Editing a nanobody against a DsrE/DsrF-like protein

The target is a DsrE/DsrF-like family protein from Eubacteriales.

Target sequence: MELMKVVFHINEIDKWKTVLANTNNFIKDIGKENVKVEIVANGAAVLIFATSDQNKKNIEIDEISRLSTIGVKINLCKNSLIGFDINDTTLPEYTEVVPSAITKLVKLQMEGYAYIKP

Starting nanobody, numbered sequentially along the chain: EVQLVESGGGLVQPGGSLTLSCAASGFLFSDEEHAWYRQAPGKKRELVAGIFYPGGLKYMDSVKGRFTISRDNAKNSVYLQMNSLRAEDTAVYYCATVEDKPDDGDEIEKWLWGQGTLVTVSS

Structure prediction before any mutation:
Amino acid sequence: MELMKVVFHINEIDKWKTVLANTNNFIKDIGKENVKVEIVANGAAVLIFATSDQNKKNIEIDEISRLSTIGVKINLCKNSLIGFDINDTTLPEYTEVVPSAITKLVKLQMEGYAYIKP
Amino acid sequence: EVQLVESGGGLVQPGGSLTLSCAASGFLFSDEEHAWYRQAPGKKRELVAGIFYPGGLKYMDSVKGRFTISRDNAKNSVYLQMNSLRAEDTAVYYCATVEDKPDDGDEIEKWLWGQGTLVTVSS
């Protein structure tokens, strides 16, 4: 019938683990064909993508990458990236840079996405 | 208003050590979101070390094992211990932190920068 749609809002870097677990559980419970999931990160949450260590795998980055391959959209606030001195060219290709996290969140909610901020 | 005051830079020989300090004025450091950056002449500023959440330390590869970032709550200060210094470590080092504002506004959250302290590694 209709897709179940959710947007997770993260603005603290230590909330990634919780949001990724919640996303995985939601997909397992409902089925990936029946959901649309987007993540919108702003504030310090964007620091998960700071590129200071190429030699050690980050468990959260690996899981974000895996979720993106099954259709989870990863949105990063441009103002936050600038404010934390993160260059867009260093970001994984699966990320989308949005001008404003708030505007993206409003647009998704107007499209029927349930808003969850853990 | 709020300020970051860096100290501890100077001239040191290769293989030497320095400790950089960053003290906050007008606010208390949080448990998260502290960093040291550096900028060599003609280069872009680059992340050296960060405390991004409790237990979440990051280091650039070339300093891993030689540099240690730490925070001292009692002194409201963040430190960068630099050991085994090399000529390529020569740069202006900047302390960065985030101060939570009273309204906790997410879209205005950004690094607050210190003035920088020069580290010169030369024989």

Nothing here is measured in a lab: the structures and the outcomes are all computed predictions.

Trial 1. With Asp106Glu/Lys110Gln in the binder's CDR3 loop, the complex is predicted to be far looser than with the starting design. Before the edits, Asp106 only grazes target Asn42, and Lys110 rests against target Gly83. The variant cannot be placed reliably on the target, and these modest contacts do not explain so large a loss. The starting sequence remains the working design.

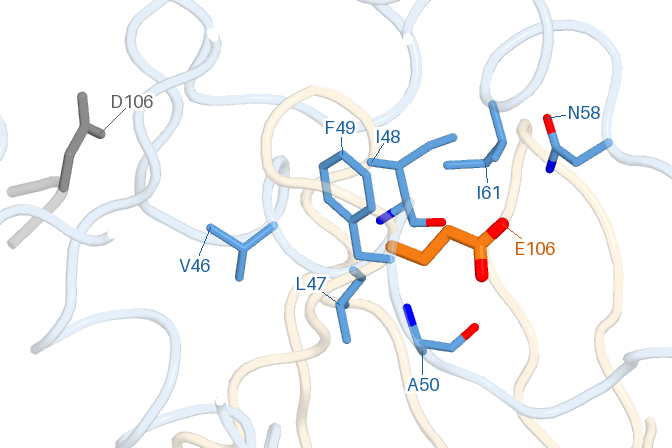
Asp106Glu overlaid on the earlier pose, with the old side chain gray, the new one orange, and target residues including Leu47, Ile48 and Phe49 blue. The close-ups each come from a single predicted structure, whose polar contacts are dashed; the discussion ignores those that don't recur across predictions.

Trial 2. The modeled change is Tyr53Lys/Glu109Ser, and it appears to enhance binding. In CDR2, Tyr53 lies against target Ile13, whereas Lys53 forms a salt bridge with target Glu12 and touches Asp14. In CDR3, Ser109 keeps the glutamate's contacts with target Gly43 and Phe84 but loses its hydrogen bond to the Ala44 backbone. Binder Asp61 also no longer sits near the like charge of target Asp53. Both edits make the binder less negative, which may suit these acidic surroundings, and both enter the working design.

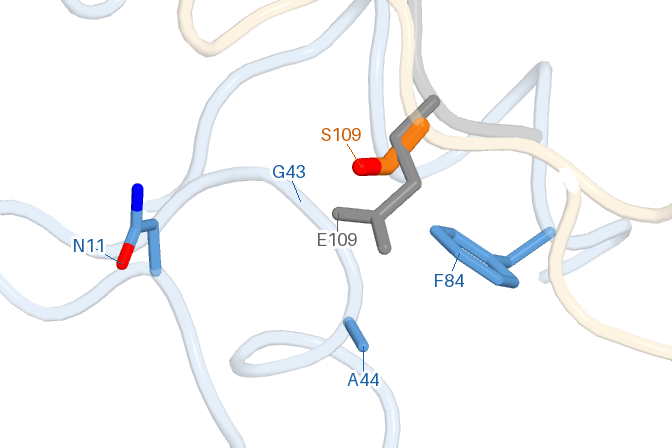
Glu109Ser with target Asn11, Gly43, Ala44 and Phe84.

Trial 3. Benchmarked against the new working design, a repeat of Asp106Glu/Lys110Gln ranks far lower for predicted binding. This time Asp106 starts at the edge of target Ile102, with Lys110 still on target Gly83. Again no dependable complex emerges, suggesting that the short acid at 106, the lysine at 110, or both help hold CDR3 in place.

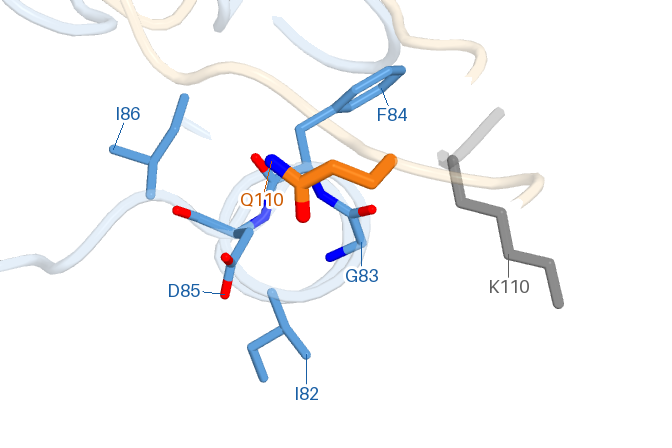
Lys110Gln overlaid on the earlier pose, with target Gly83, Phe84 and Asp85.

Trial 4. As for Glu107Asp/Trp111Leu, this binder is expected to hold the target far more loosely than the working design. In CDR3, Glu107 hydrogen-bonds to target Asn79 and Ser100 and to the backbone of Ala101 and Ile102. Trp111 covers target Leu47 and Phe84 and bonds to the backbone of Gly83 and Phe84. The variant has no clear placement. Aspartate may fall short of the polar site, and leucine offers less surface to the hydrophobic one.

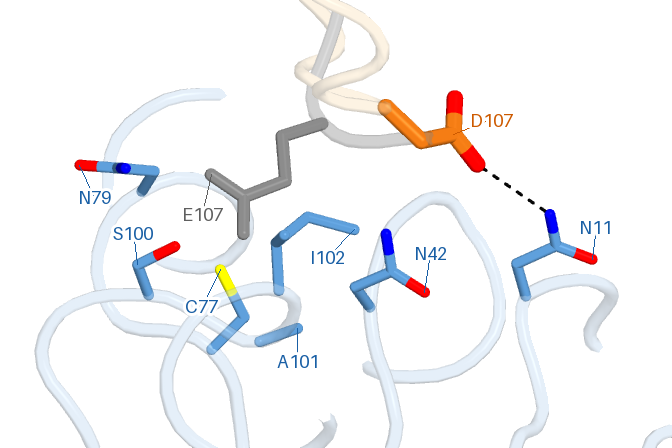
Glu107Asp with target Asn79, Ser100, Ala101 and Ile102.

Trial 5. Swap in Lys58Asn/Glu107Arg/Trp111Tyr and the predicted result is a far weaker binder, with no trustworthy position on the target. Lys58 in CDR2 only brushes target Leu47, Ile48, Ala50 and Thr51, so the CDR3 edits put more contacts at stake. Arginine reverses the charge facing the target backbone at Ala101 and Ile102, while tyrosine offers a smaller ring to target Leu47 and Phe84. The working design is kept.

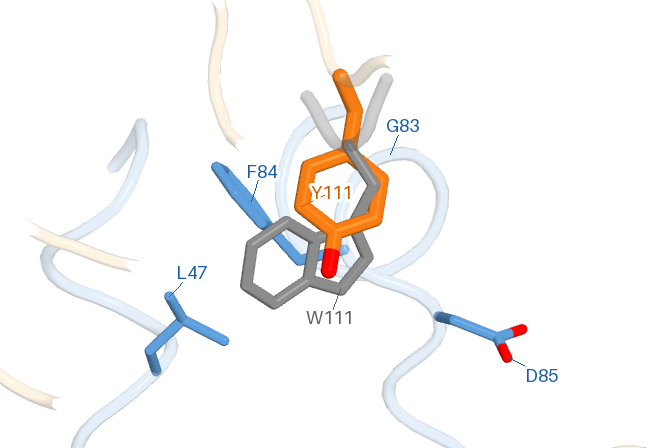
Trp111Tyr overlaid on the earlier pose, with target Leu47, Gly83 and Phe84.

Trial 6. The complex bearing Glu33Asp/Gly56Tyr/Ile108His is predicted to be tighter than that of the working design. Gly56 in CDR2 has no steady contact, but Tyr56 lays its ring against target Ile13 and Asp14. In CDR1, shortening Glu33 gives up target Ile13 and Leu47 for a faint touch on Ala44, and neither residue at 108 engages the target consistently.

Elsewhere, binder Asp61 and Ser62 gain backbone hydrogen bonds to target Asp53, as does binder Gly105 to target Asn42. Lys53 loses its hold on target Glu12 and Asp14, and Trp111 its bond to the target's Phe84 backbone. The added ring is a plausible source of the gain, though it is not tested alone. All three edits are carried forward.

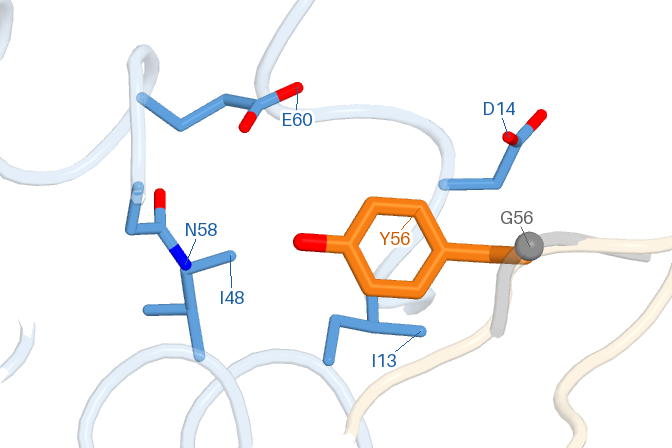
Gly56Tyr with target Ile13, Asp14 and Ile48, the old binder overlaid on the new pose.

Trial 7. Modeled here is Tyr56Arg/Lys58Phe/Lys110Val, which appears to impair binding severely. The edits remove the tyrosine from target Ile13 and Asp14, replace a Lys58 that now bonds to the target's Ala50 backbone, and shorten the residue lying on target Gly83. The variant's placement is too uncertain to show which change matters most.

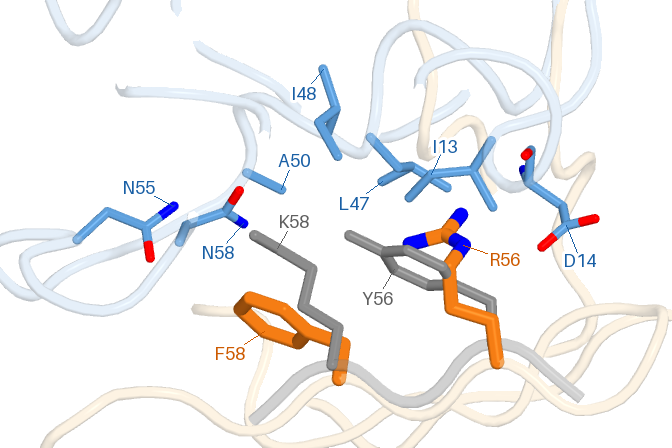
Lys58Phe and Tyr56Arg overlaid on the earlier pose, with target Ile13, Asp14 and Ala50.

Trial 8. Set against the working design, Phe52Leu/Trp111Leu ranks far lower for computed binding. Leu52 in CDR2 still meets target Ile13 and Leu47. Leu111 keeps the backbone bond to target Gly83 and the contact with Phe84, but no longer reaches target Leu47. Binder Glu107 gains some packing against target Ser100. Most contacts survive, so the likely cost is thinner coverage of the hydrophobic patch once two aromatic side chains are gone.

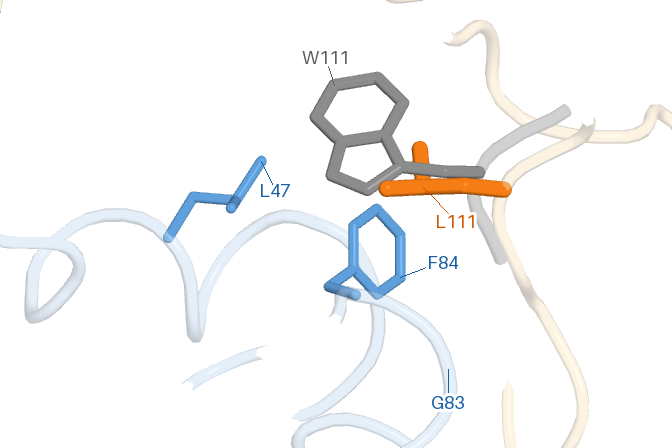
Trp111Leu with target Leu47, Gly83 and Phe84.

Trial 9. With Tyr56Thr/Lys58Gln, the binder is predicted to grip more loosely than the working design. Thr56 loses target Ile13 and scarcely reaches Asp14. Gln58 trades the bond to the target's Ala50 backbone for one to its Leu47 backbone, and touches Thr51. Trp111 regains its bond to target Phe84, but binder Asp61 and Ser62 lose theirs to target Asp53. The missing ring and framework bonds may together outweigh the gains.

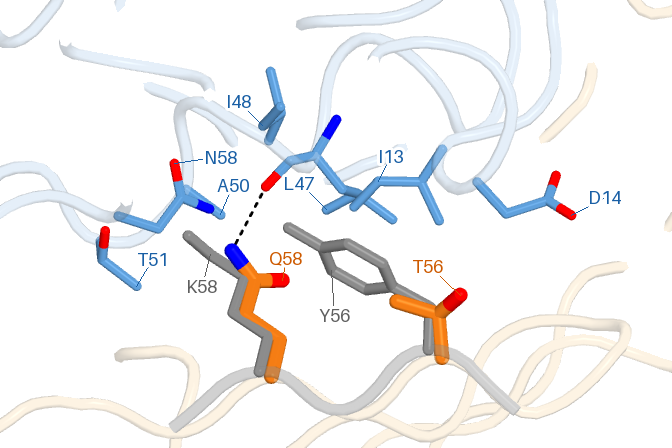
Lys58Gln and Tyr56Thr with target Ile13, Asp14, Leu47, Ala50 and Thr51.

Trial 10. Put in Glu107Pro/Lys110Arg and the binder comes out far weaker in the prediction. Proline cannot make the glutamate's side-chain bonds along target Ser100 to Ile102, and sits against Asn79 and Ser80 instead. Arg110 leaves target Gly83 for a salt bridge with Glu12. The binder shifts, so that its Lys53 also pairs with target Glu12, while framework Arg45 loses target Asp85, Phe52 loses Ile13, and Tyr56 exchanges Asp14 for Ile48. The new salt bridges apparently do not repay the disruption.

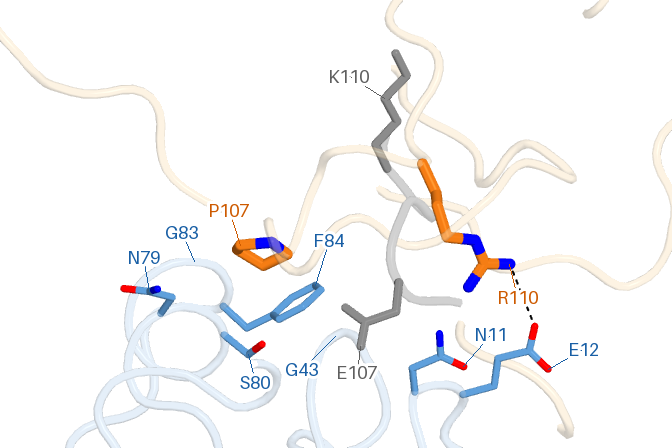
Glu107Pro and Lys110Arg with target Glu12, Asn79, Ser80 and Gly83, the old binder overlaid on the new pose.

Trial 11. The complex carrying Asp33Phe/Pro54Gln is expected to be far looser than with the working design. Phe33 contacts target Ala44 more fully than the aspartate does, while Gln54 in CDR2 nearly loses the proline's contact with target Asp14. Binder Lys53 pairs with target Glu12, but the backbone bonds from binder Ser62 and Gly105 disappear. A bulky residue at 33 may unsettle nearby loops, although the contacts hardly account for the size of the drop.

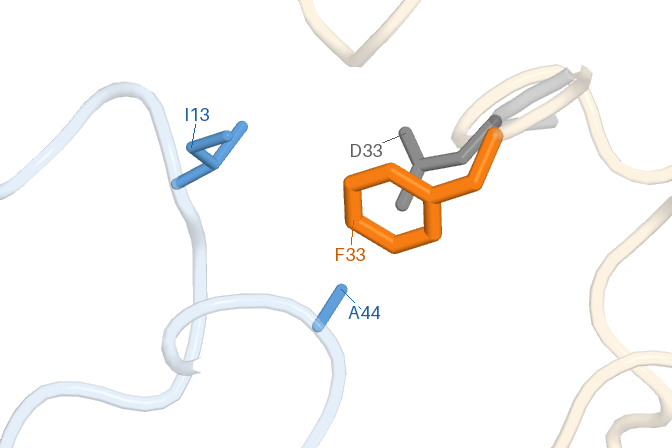
Asp33Phe with target Ile13 and Ala44.

Trial 12. The modeled pair is Lys58Met/Glu107Gln, and it appears to leave binding about the same. Met58 gives up target Ala50 for hydrophobic contact with Ile48. Gln107 loses the bonds to target Ser100, Ala101 and Ile102 and only skims Asn11 and Asn42. Either that polar network is worth less than it looks or the methionine compensates. The edits are not kept.

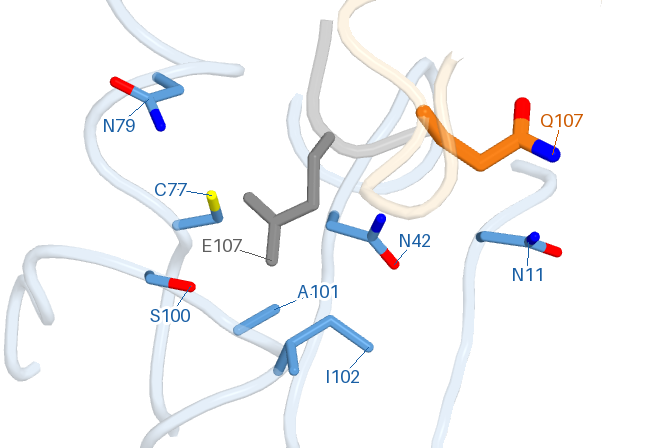
Glu107Gln with target Asn11, Asn42, Ser100 and Ile102.

Trial 13. Compared with the working design, Pro54Lys/Glu107Val ranks about equally for predicted binding and is not adopted. Lys54 lies against target Asp14, as the proline does, and Val107 makes no lasting contact. Binder Asp61 gains a hydrogen bond to target Asn55 and Trp111 regains one to target Phe84, while Gly105 loses its bond to target Asn42. The contacts of Glu107 again seem replaceable.

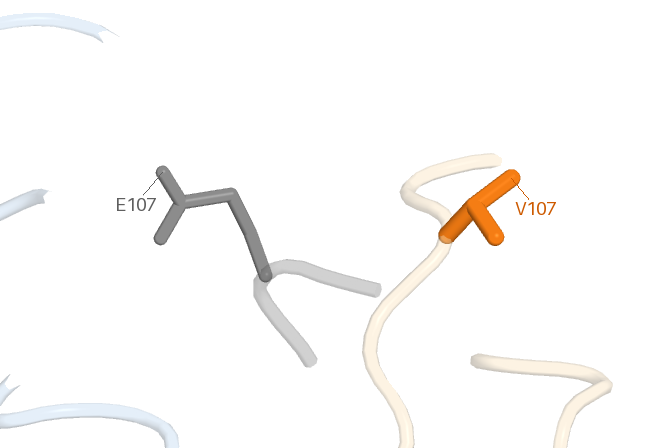
Glu107Val, the old binder overlaid on the new pose, with no target residue near enough to draw.

Trial 14. Given Phe52Tyr/Asp106Ser/Ser109Arg, the binder is predicted to hold the target more loosely. Tyr52 keeps target Ile13 and Leu47, but Ser106 loses the hydrogen bond that Asp106 now makes to target Asn11. Arg109 retains target Phe84, adds Gly43 and forms a salt bridge with Glu12, which binder Lys53 also reaches. The binder shifts, parting Tyr56 from target Asp14 and breaking the framework bonds to target Asp53. As in trial 10, pairing with Glu12 accompanies a less favorable arrangement.

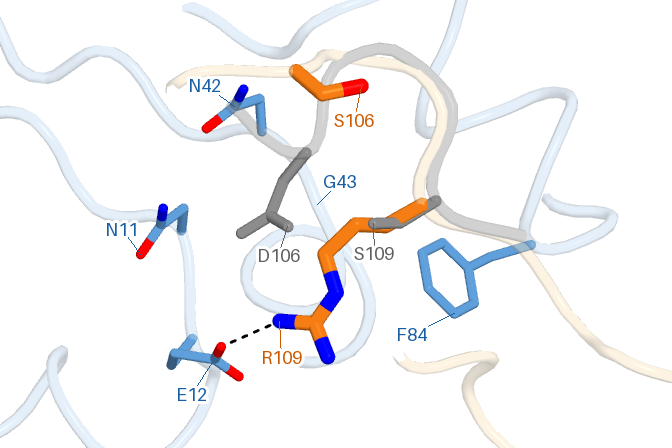
Ser109Arg and Asp106Ser with target Asn11, Glu12, Asn42 and Phe84.

Trial 15. Introduce Asp106Thr/Glu107Asp and the computed binder ends up far weaker, with no settled position. The edits alter both the bond donor or acceptor facing target Asn11 and the side chain reaching target Ser100 to Ile102. Since variants with glutamine or valine at 107 hold up, losing the glutamate's bonds seems an insufficient explanation. Removal of Asp106, or a poorly placed charge on Asp107, is more plausible.

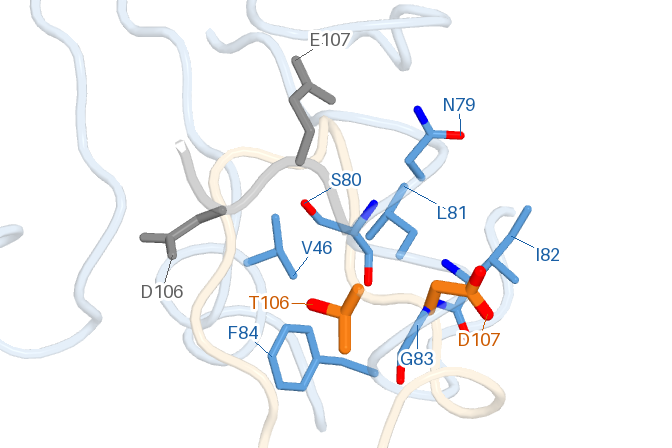
Asp106Thr and Glu107Asp overlaid on the earlier pose, with target Asn79, Ser80 and Phe84.

Trial 16. With Ser109Met/Trp111Phe, the predicted complex is far looser than with the working design, and its geometry is unreliable. Both original residues touch target Phe84, and Trp111 also spans to target Leu47. Leucine, tyrosine and phenylalanine at 111 have each now accompanied a large loss. This suggests a need for the broad indole ring, though other edits are present every time.

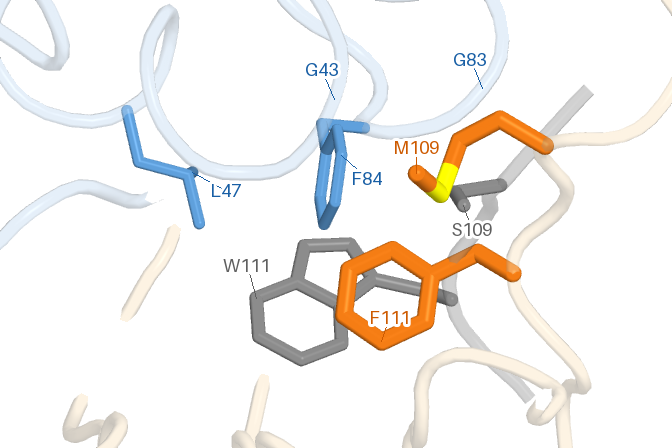
Trp111Phe and Ser109Met with target Gly43, Leu47, Gly83 and Phe84.

Trial 17. Modeled in this case is Pro54Ser/Lys58Leu, and it appears to strengthen binding. Ser54 preserves the contact with target Asp14. Leu58 gives up the lysine's bond to the target's Ala50 backbone and settles against target Leu47 and Thr51. Binder Phe52 now reaches target Ala44, framework Met60 meets target Thr51, and Trp111 bonds to the target's Phe84 backbone again, although Ser62 loses its bond to target Asp53. Leucine may suit this largely nonpolar surface, and serine may let CDR2 adjust. Both edits join the working design.

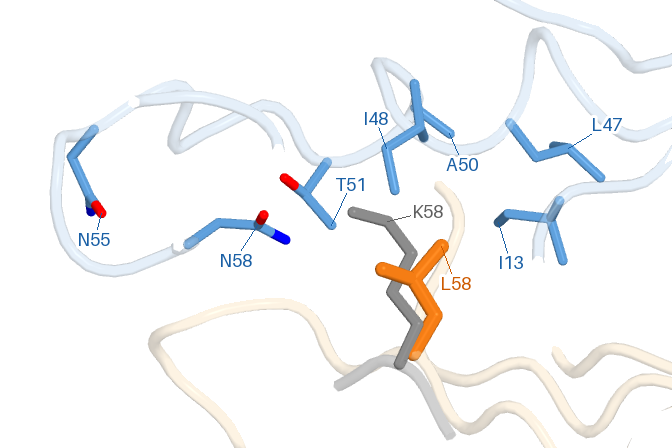
Lys58Leu with target Leu47, Ile48, Ala50 and Thr51.

Trial 18. Benchmarked against this working design, Phe52Trp/Lys110Tyr ranks far lower for predicted binding. Trp52 keeps target Ile13 and Leu47 but loses Ala44, while Tyr110 stays on target Gly83. Binder Met60 parts from target Thr51, and the hydrogen bonds from Glu107 to target Ser100 and from Trp111 to target Phe84 vanish. The larger side chains may keep the surfaces from seating closely.

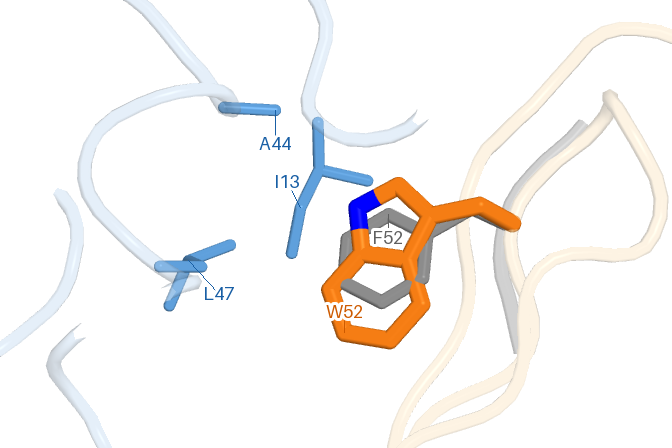
Phe52Trp with target Ile13, Ala44 and Leu47.

The best design is the one from trial 17, predicted to bind far better than the start. It carries Glu33Asp/Tyr53Lys/Pro54Ser/Gly56Tyr/Lys58Leu/Ile108His/Glu109Ser, and its interface is modeled with confidence.

Final sequence: EVQLVESGGGLVQPGGSLTLSCAASGFLFSDEDHAWYRQAPGKKRELVAGIFKSGYLLYMDSVKGRFTISRDNAKNSVYLQMNSLRAEDTAVYYCATVEDKPDDGDEHSKWLWGQGTLVTVSS

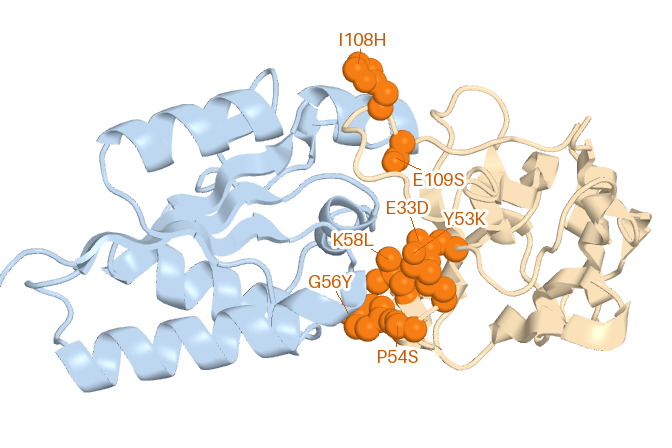
The final complex, with the target pale blue, the binder pale orange and the side chains that differ from the start as orange spheres.

The predictions favor a binder that covers the target's hydrophobic Ile13, Ala44, Leu47 and Phe84, although every preference is inferred from edits made in groups. Binder Trp111 and Phe52 form the center, with the tryptophan also bonding to the target backbone at Gly83 and Phe84. Around them, the favored binder has an aromatic ring at 56 over target Ile13 and Asp14, leucine at 58 against target Leu47 and Thr51, and small side chains at 33, 54 and 109. It keeps Asp106, and Lys110 on target Gly83. The framework contributes too, with Tyr37 bonded to the target's Phe84 backbone, Arg45 and Trp113 on target Asp85, and Met60 on target Thr51.

The predictions argue against replacing binder Phe52, Asp106, Lys110 or Trp111, since every variant that does so fares worse. Position 107 accepts glutamine or valine in the pairs tried, whereas aspartate, arginine and proline appear only in much poorer variants. A salt bridge to target Glu12 does not seem worth having if it moves the binder off its existing packing and framework contacts.